A nanobody against PqqD, change by change

The target is coenzyme PQQ synthesis protein D (PqqD) from Hathewaya histolytica: MKRGNNIKRNDNFLLYVPHIKHKEWELRKGNIVLFFRHDKVIEKVMAWLFNKPTVTDIKLDKISSQVWLLIDDKKNILEIAEKIRENTKDNLEISSKRLILFLRYLCSKGWIYFTK

The starting nanobody, numbered sequentially along its chain, is: QVQLVESGGGLVQAGGSLRLSCAASERTLSNYIMGWFRQAPGKEREFVAAIDWIEGITDYADSVKGRFTISRDNNKNTISLQMNSLKPEDTAVYYCAAFSLLTLRYTAENVQHWGQGTQVTVSS

This is the structural model for those sequences.
């Protein structure tokens, strides 16, 4: 349920189209894994000194991975919400508010961006 | 590392109220989606309620909607669960839970950090 004082902004945001910005990712057994390289000289020195990897990863769970895969430069957020409901009917409901929050978080991390 | 400590559990008569609190060791709850699970004897942990940091959006299990209210106090780095109109079937150990901001579905498998639990007992 949306609050009345933000209805116009929230309605407009559902028509935005998300786009993947972070290009280093793979699909592994149904889970999206994002890879982050730490290749700067300082990071290489720290990795050598402390025996740490220069590539780190973040794994999305199954449902978040399905959302990531629906980001195709064409579907707006409303269409993604519809497709997720179709793919998960009977066993899972994700509110449009939760989906918007998730996508905003991905954007704040620089992993996706939006166009109207 | 996040440490979560619950308080406020106890014995209450059916129809009564309790307020649970969860204190977090990290300096701000805004780094997590916070929630509550419960586990009755012989059952699996089940989702009760969650609240996110961005817009304060709440989600509730159907069994507690209208009776329970989750809230947060970012200044005290706590969340609370107000439980009204308690029923014997609400008897369980209640756990504070923290989820990654990447979480879309509130399942026990997605919880990053658990509290130790607090017992709530509702007598007939």
């Amino acid at each position: 349920m949306k609050r009345g004082n933000n209805i116009k902004r929230n309605d407009n945001f559902l028509l935005y189209v998300p786009h993947i910005k972070h290009k280093e990712w793979e699909l592994r057994k149904g889970n999206i894994v994002l890879f982050f390289r730490h290749d700067k000289v300082i990071e290489k020195v720290m990795a050598w000194l402390f025996n740490k990897p220069t590539v780190t990863d973040i794994k999305l769970d199954k449902i978040s991975s399905q959302v990531w895969l629906l980001i195709d430069d064409k579907k707006n957020i409303l269409e993604i919400a519809e497709k997720i409901r179709e793919n998960t009917k009977d066993n899972l409901e994700i509110s449009s508010k939760r989906l918007i929050l998730f996508l905003r978080y991905l954007c704040s991390k620089g992993w996706i961006y939006f166009t109207k | 590392q996040v440490q979560l400590v619950e308080s406020g559990g106890g014995l209450v008569q059916a129809g009564g109220s309790l307020r649970l609190s969860c204190a977090a060791s990290e300096r701000t709850l805004s780094n997590y989606i916070m929630g509550w699970f419960r586990q009755a004897p012989g059952k699996e942990r089940e989702f009760v309620a969650a609240i996110d940091w961005i817009e304060g959006i709440t989600d509730y299990a159907d069994s507690v909607k209208g009776r329970f209210t989750i809230s947060r106090d970012n200044n005290k780095n706590t969340i609370s669960l107000q439980m009204n109109s308690l029923k014997p079937e609400d008897t369980a150990v209640y756990y504070c839970a923290a989820f990654s901001l990447l979480t879309l579905r509130y399942t026990a498998e997605n919880v990053q950090h658990w509290g130790q639990g607090t017992q709530v007992t509702v007598s007939s």

Nothing here is measured: every structure and outcome is a computed prediction.

Variant 1. When it comes to I57P with L104D, predicted binding gets worse than for the template, the best design so far. In the template, CDR2's I57 rests against target K97, while CDR3's L104 sits among target I63, S64, V67, I94, R98 and F102. The variant has no reliable pose, but a carboxylate probably suits that largely hydrophobic pocket poorly.

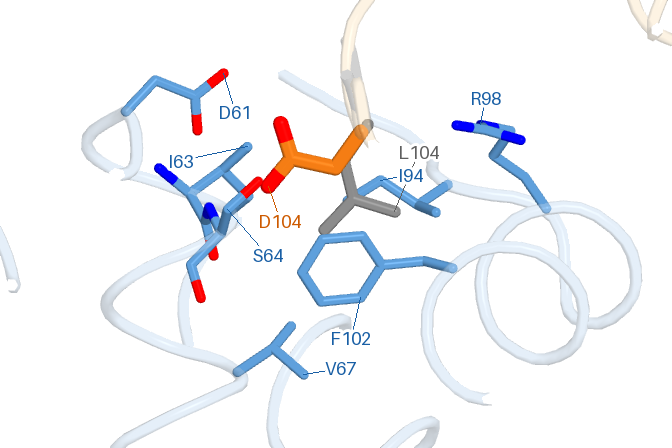
L104D, overlaid on the template's pose near target I63, V67 and F102, with the old side chain gray, the new one orange and target residues blue. Here and below, any dashes link polar atoms that lie close in one sampled model; the text follows the consensus of the predictions, so the two can differ.

Variant 2. Of the template and the L102F/R105Y variant, the better predicted binder is the template, by far. In CDR3, L102 normally nestles against target L60, F102, Y105 and W111, and R105 lies against target L92. Either new ring might crowd its site, though no dependable pose shows this.

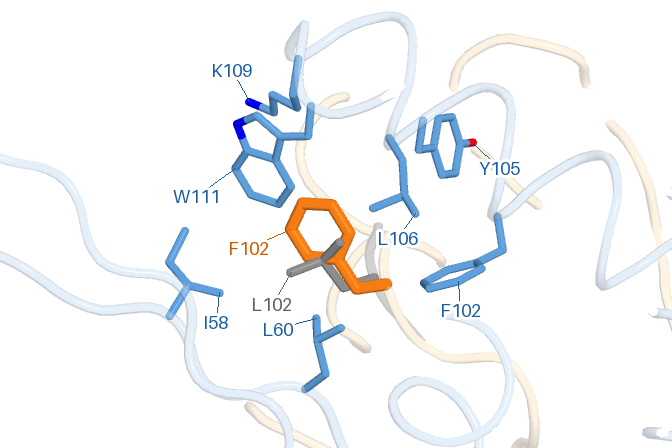
L102F near target L60, F102, Y105 and W111.

Variant 3. Where L101D and L104I are made, predicted affinity is roughly preserved. CDR3's D101 trades a backbone hydrogen bond to target R98 for a hydrogen bond to target Y105. I104 leaves target V67 and R98 but reaches target L99, apparently filling the pocket adequately. The template stays.

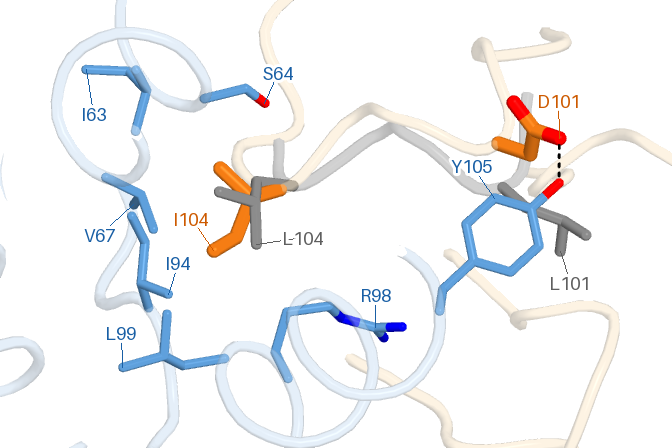
L104I and L101D with target I63, I94, L99 and Y105.

Variant 4. With R105F and N110S, predicted binding gets worse. Phenylalanine removes the charge beside target L92, and serine may be too short to keep the hydrogen bond from CDR3's N110 to target D61. The pose is too uncertain to tell.

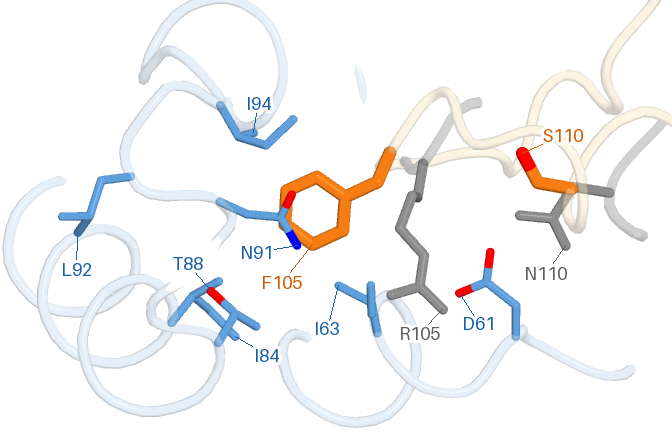
R105F and N110S near target D61 and L92.

Variant 5. Between the template and I54D/L102F, the prediction strongly favors the template, and the variant finds no convincing pose. I54, in CDR2, has no stable target contact to lose. Suspicion therefore falls on F102, now in two large declines, though never tested alone.

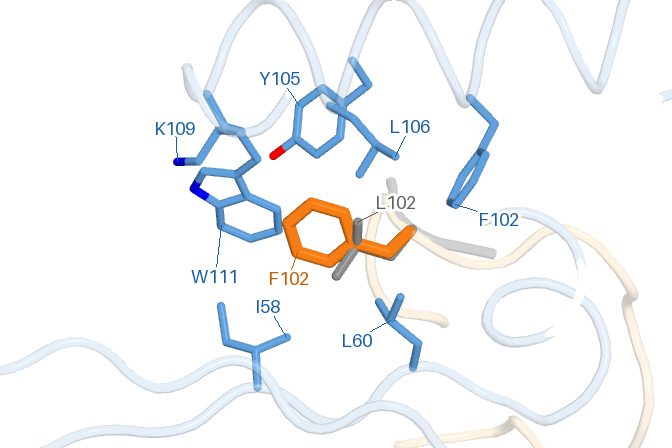
L102F beside target L60, F102 and W111.

Variant 6. Where I54F and L102V are made, predicted affinity slips. Valine is shorter than leucine and may underfill the hollow lined by target L60, F102, Y105 and W111. With no trustworthy pose, F54's part is unknown.

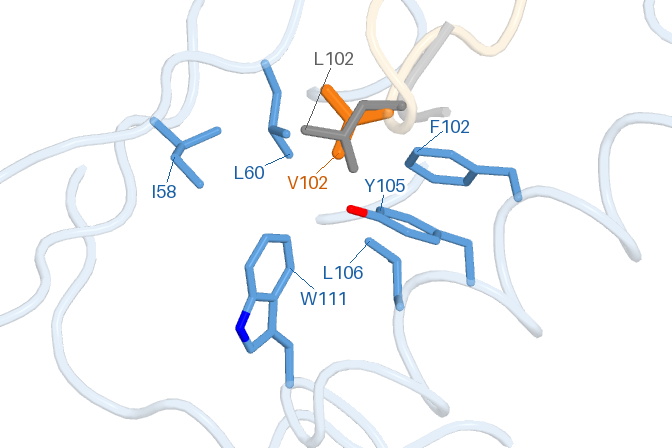
L102V near target L60, F102, Y105 and W111.

Variant 7. When it comes to I33D with R105W, predicted binding gets much worse. CDR1's I33 only grazes target R98, while R105 lies against target L92. The pose is again unresolved, but tryptophan joins tyrosine and phenylalanine in suggesting that rings fit badly at binder position 105.

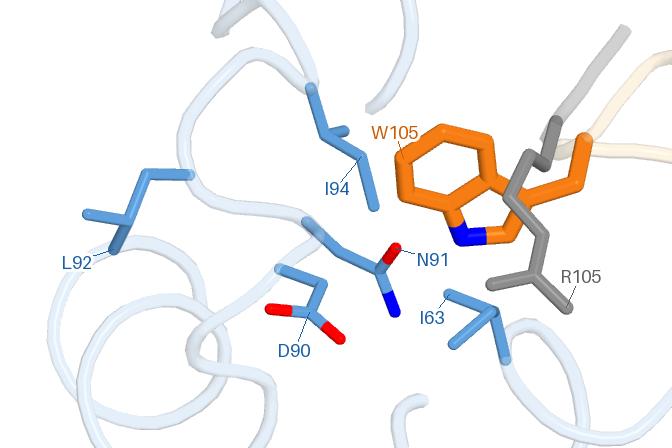
R105W near target I63, L92 and I94.

Variant 8. Of the template and D52A/L101R, the better predicted binder is the variant, which becomes the template. CDR2's A52 still touches target L101, and R101 keeps the contact with target Y105 but drops the backbone bond to target R98. Binder E55 loses its salt bridge to target R104 and, along with I57, settles against target L101. This extra packing may explain the gain.

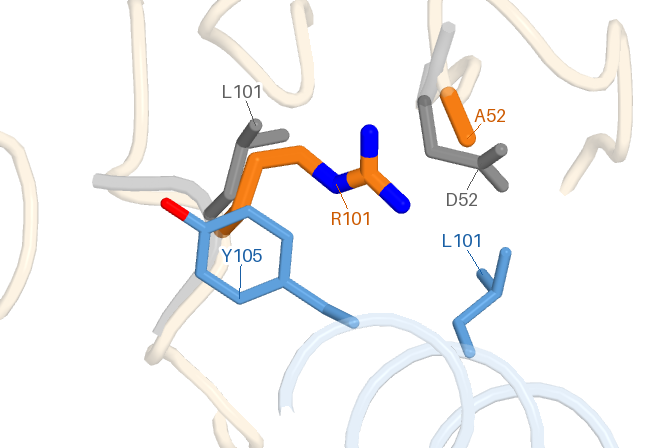
L101R and D52A with target L101 and Y105.

Variant 9. Where R101I and L104M are made, predicted affinity drops. I101 regains the backbone bond to target R98 and reaches target L101, while M104 exchanges target V67 for target I94 and L99. The cost may lie in CDR2: A52 and I57 leave target L101, and D59 loses a salt bridge to target R98.

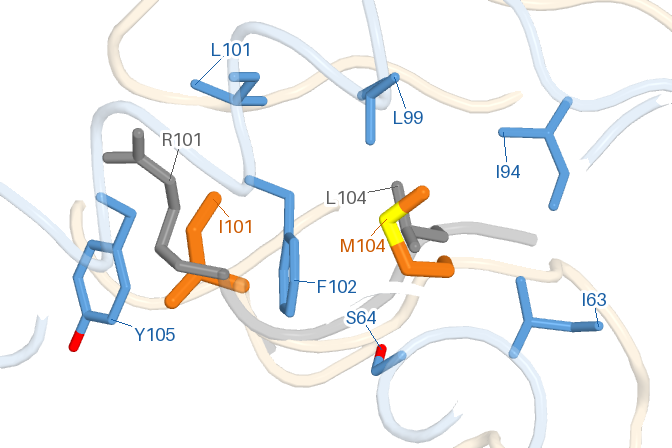
L104M and R101I with target I94, L99, L101 and Y105.

Variant 10. With R101Q and R105E, predicted binding gets better, and both changes carry forward. Q101 restores the backbone bond to target R98, as does binder T103. Position 105 gives up a salt bridge to target D90, but E105 lies along target D61, K62 and I63, making backbone-mediated hydrogen bonds with the first two. Binder L104 also gains a backbone bond to target D61. This network seems to outweigh the repulsion between E105 and target D61.

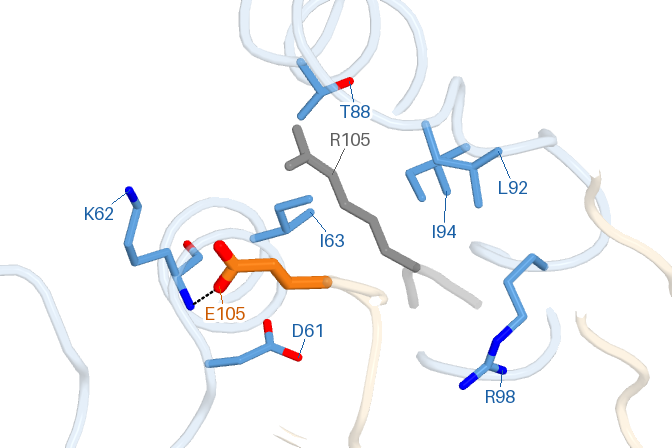
R105E beside target D61, K62 and I63.

Variant 11. Between the template and A52D/D59E, the prediction favors the variant, making it the new template. A52 has drifted out of steady contact, and restoring aspartate recovers the packing against target L101. D59 only brushes target E93, S95 and R98, whereas the longer E59 hydrogen-bonds to target S95. Either change could account for the gain.

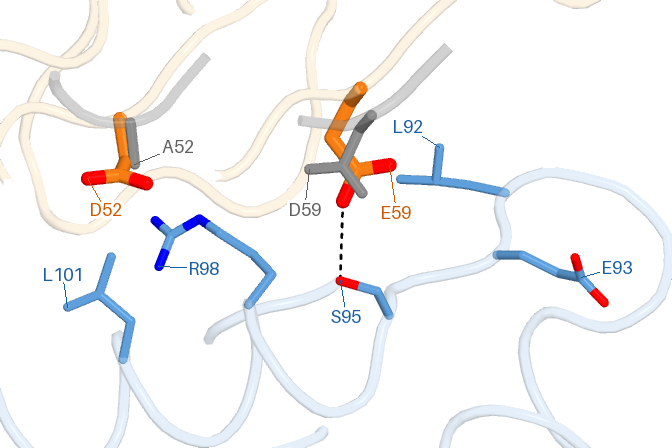
D59E and A52D with target S95, R98 and L101.

Variant 12. Where L104W and N110Y are made, predicted affinity falls sharply. W104 reaches target V67, I84 and L99, but loses target I94 and both its packing and its backbone bond with target S64. Y110 leans on target D61, while binder I57 leaves target L101. The bulky indole probably shifts the loop, so new contacts need not mean a better fit.

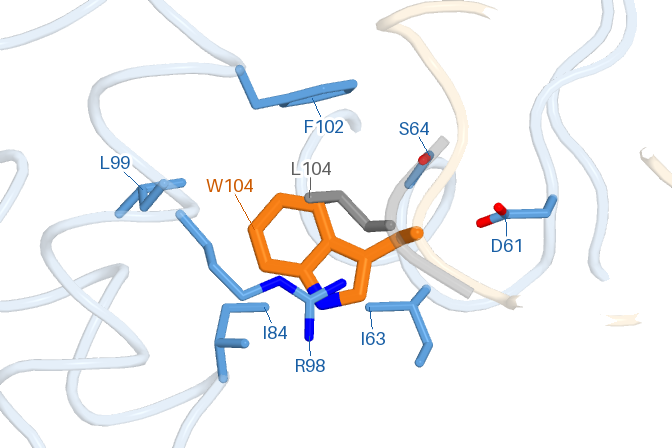
L104W among target I63, S64, I84, L99 and F102.

Variant 13. When it comes to S30R with Q101R, predicted binding stays about where it was, and so does the template. Position 30, in CDR1, makes no steady contact with either side chain. R101 still lies against target Y105 but loses glutamine's hydrogen bonds to target Y105 and R98. New contacts from binder L104 and Y106 to target R98 may offset this and other losses there.

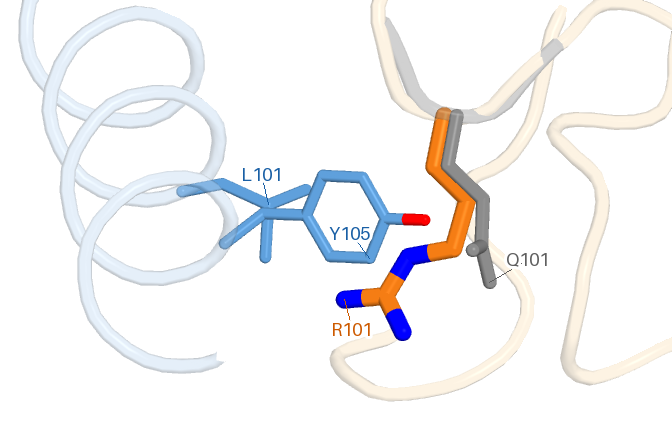
Q101R near target L101 and Y105.

Variant 14. Of the template and I33S/I57L, the template is by far the better predicted binder. S33 loses a faint contact with target R98, and L57 keeps target K97 and R98 but misses target L101. Binder L104 also loses its backbone bond to target S64, while E59 gains a salt bridge to target R98. These modest shifts do not fully explain so large a decline.

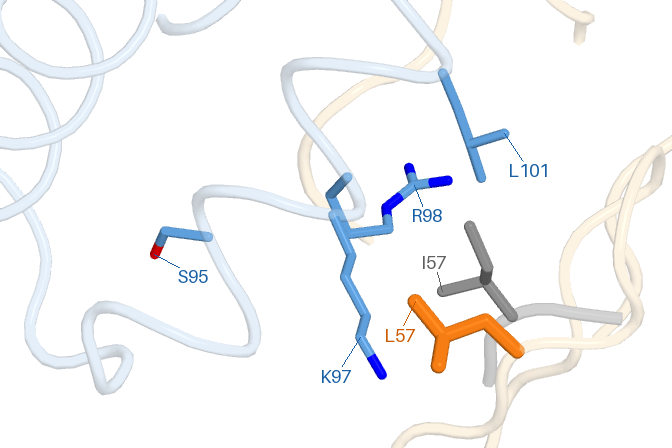
I57L beside target K97, R98 and L101.

Variant 15. Where Q101L and L102A are made, predicted affinity slips. L101 keeps the backbone bond to target R98 but lacks an amide to hydrogen-bond with target Y105. A102 retains its backbone bond to target S64 yet no longer reaches target L60, F102 or W111. The emptied hollow is the likelier cost.

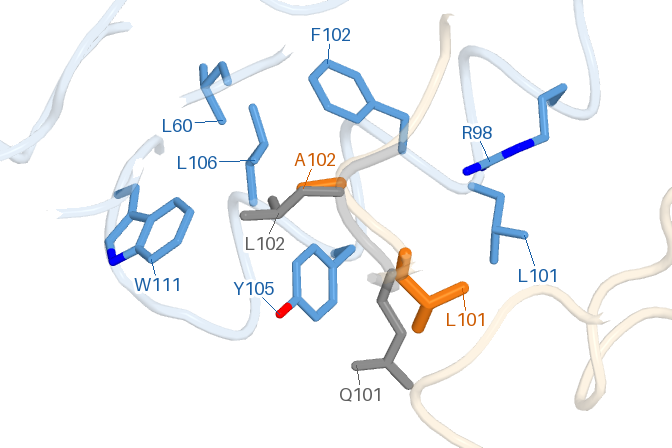
L102A and Q101L with target L60, F102, Y105 and W111.

Variant 16. With I33M and I57E, predicted binding gets worse. M33 makes firmer contact with target R98, but E57 touches only target K97, losing target R98 and L101. Despite the basic neighbors, no salt bridge forms there, so hydrophobic fit seems more useful than opposite charge. Binder L102 also loses target F102.

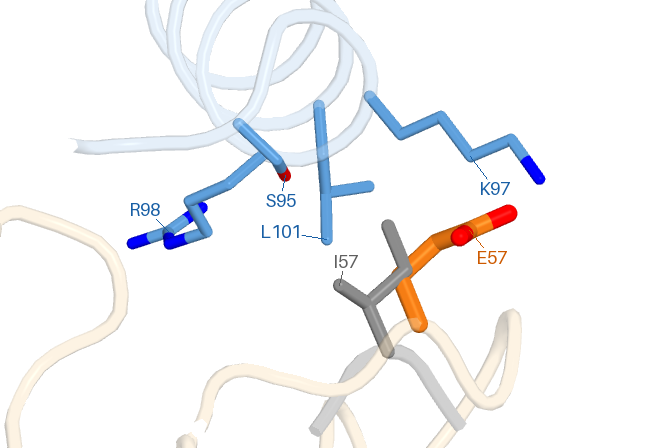
I57E near target K97, R98 and L101.

Variant 17. Between the template and I57F/Q112D, the prediction favors the template. CDR3 position 112 has no lasting contact before or after. F57 keeps only target K97, giving up target R98 and L101, which suggests that isoleucine's branched shape matters beyond its hydrophobicity.

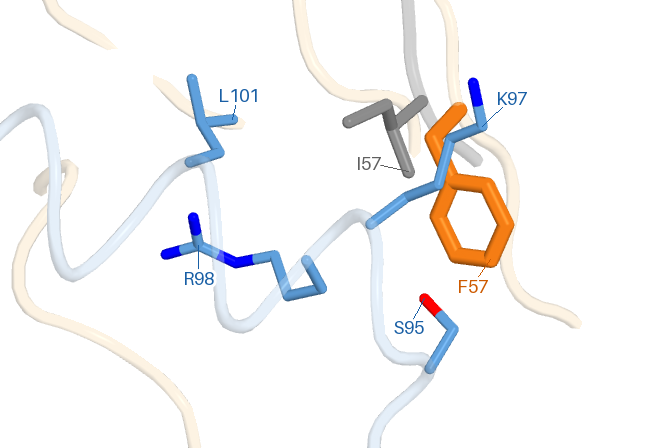
I57F near target K97, R98 and L101.

Variant 18. Where W53L and L102R are made, predicted affinity falls steeply. CDR2's W53 covers target L101 and Y105, whereas L53 holds neither. R102 touches those two residues instead, abandoning target L60, F102 and W111 and the backbone bond to target S64. Its charge is probably unwelcome in that hydrophobic hollow.

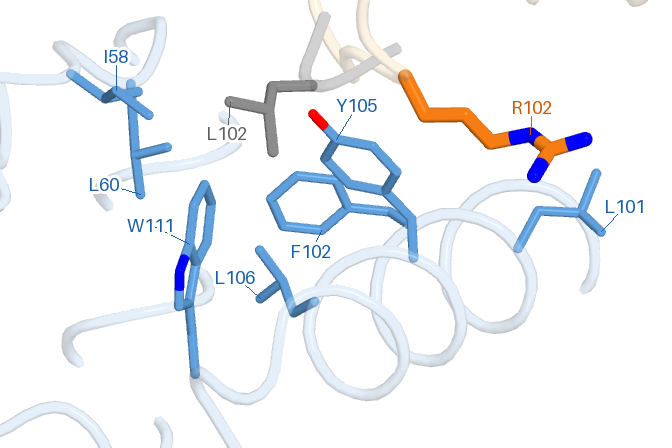
L102R near target L60, L101, F102, Y105 and W111.

The best design is variant 11, which carries D59E, L101Q and R105E relative to the start. It is predicted to bind far better, with a confidently modelled interface: QVQLVESGGGLVQAGGSLRLSCAASERTLSNYIMGWFRQAPGKEREFVAAIDWIEGITEYADSVKGRFTISRDNNKNTISLQMNSLKPEDTAVYYCAAFSQLTLEYTAENVQHWGQGTQVTVSS

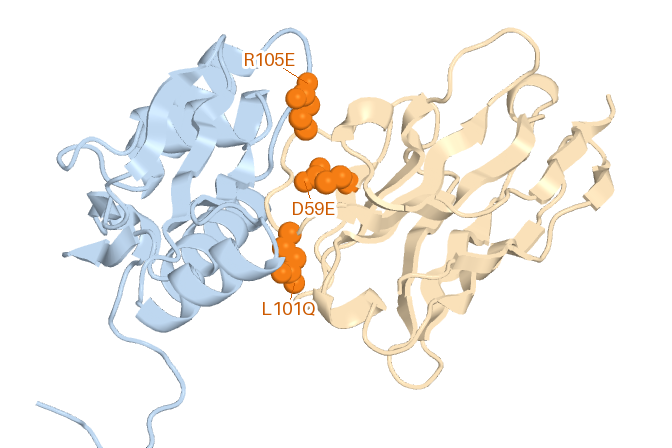
The final complex, with the target pale blue, the binder pale orange and the side chains that differ from the start as orange spheres.

The predictions favor two medium-sized aliphatic anchors in CDR3. Binder L102 fills the hollow formed by target L60, F102, Y105 and W111, and every variant replacing it fares worse. Binder L104 sits among target I63, S64, I94, R98 and F102, where only isoleucine appears to be a workable substitute.

Around these anchors, the predictions favor hydrogen bonds, many through the backbone, to target D61, K62, S64 and R98. Glutamate suits binder position 105, while position 101 accepts several polar side chains against target Y105. In CDR2, the favored arrangement has D52, W53, E55 and I57 gathered around target L101, with E59 reaching target S95.

The changes to avoid are charge or extra bulk at either anchor, a smaller residue at binder position 102, aromatic rings at binder position 105, and replacement of I57. Because every change comes with a partner, these preferences remain inferences.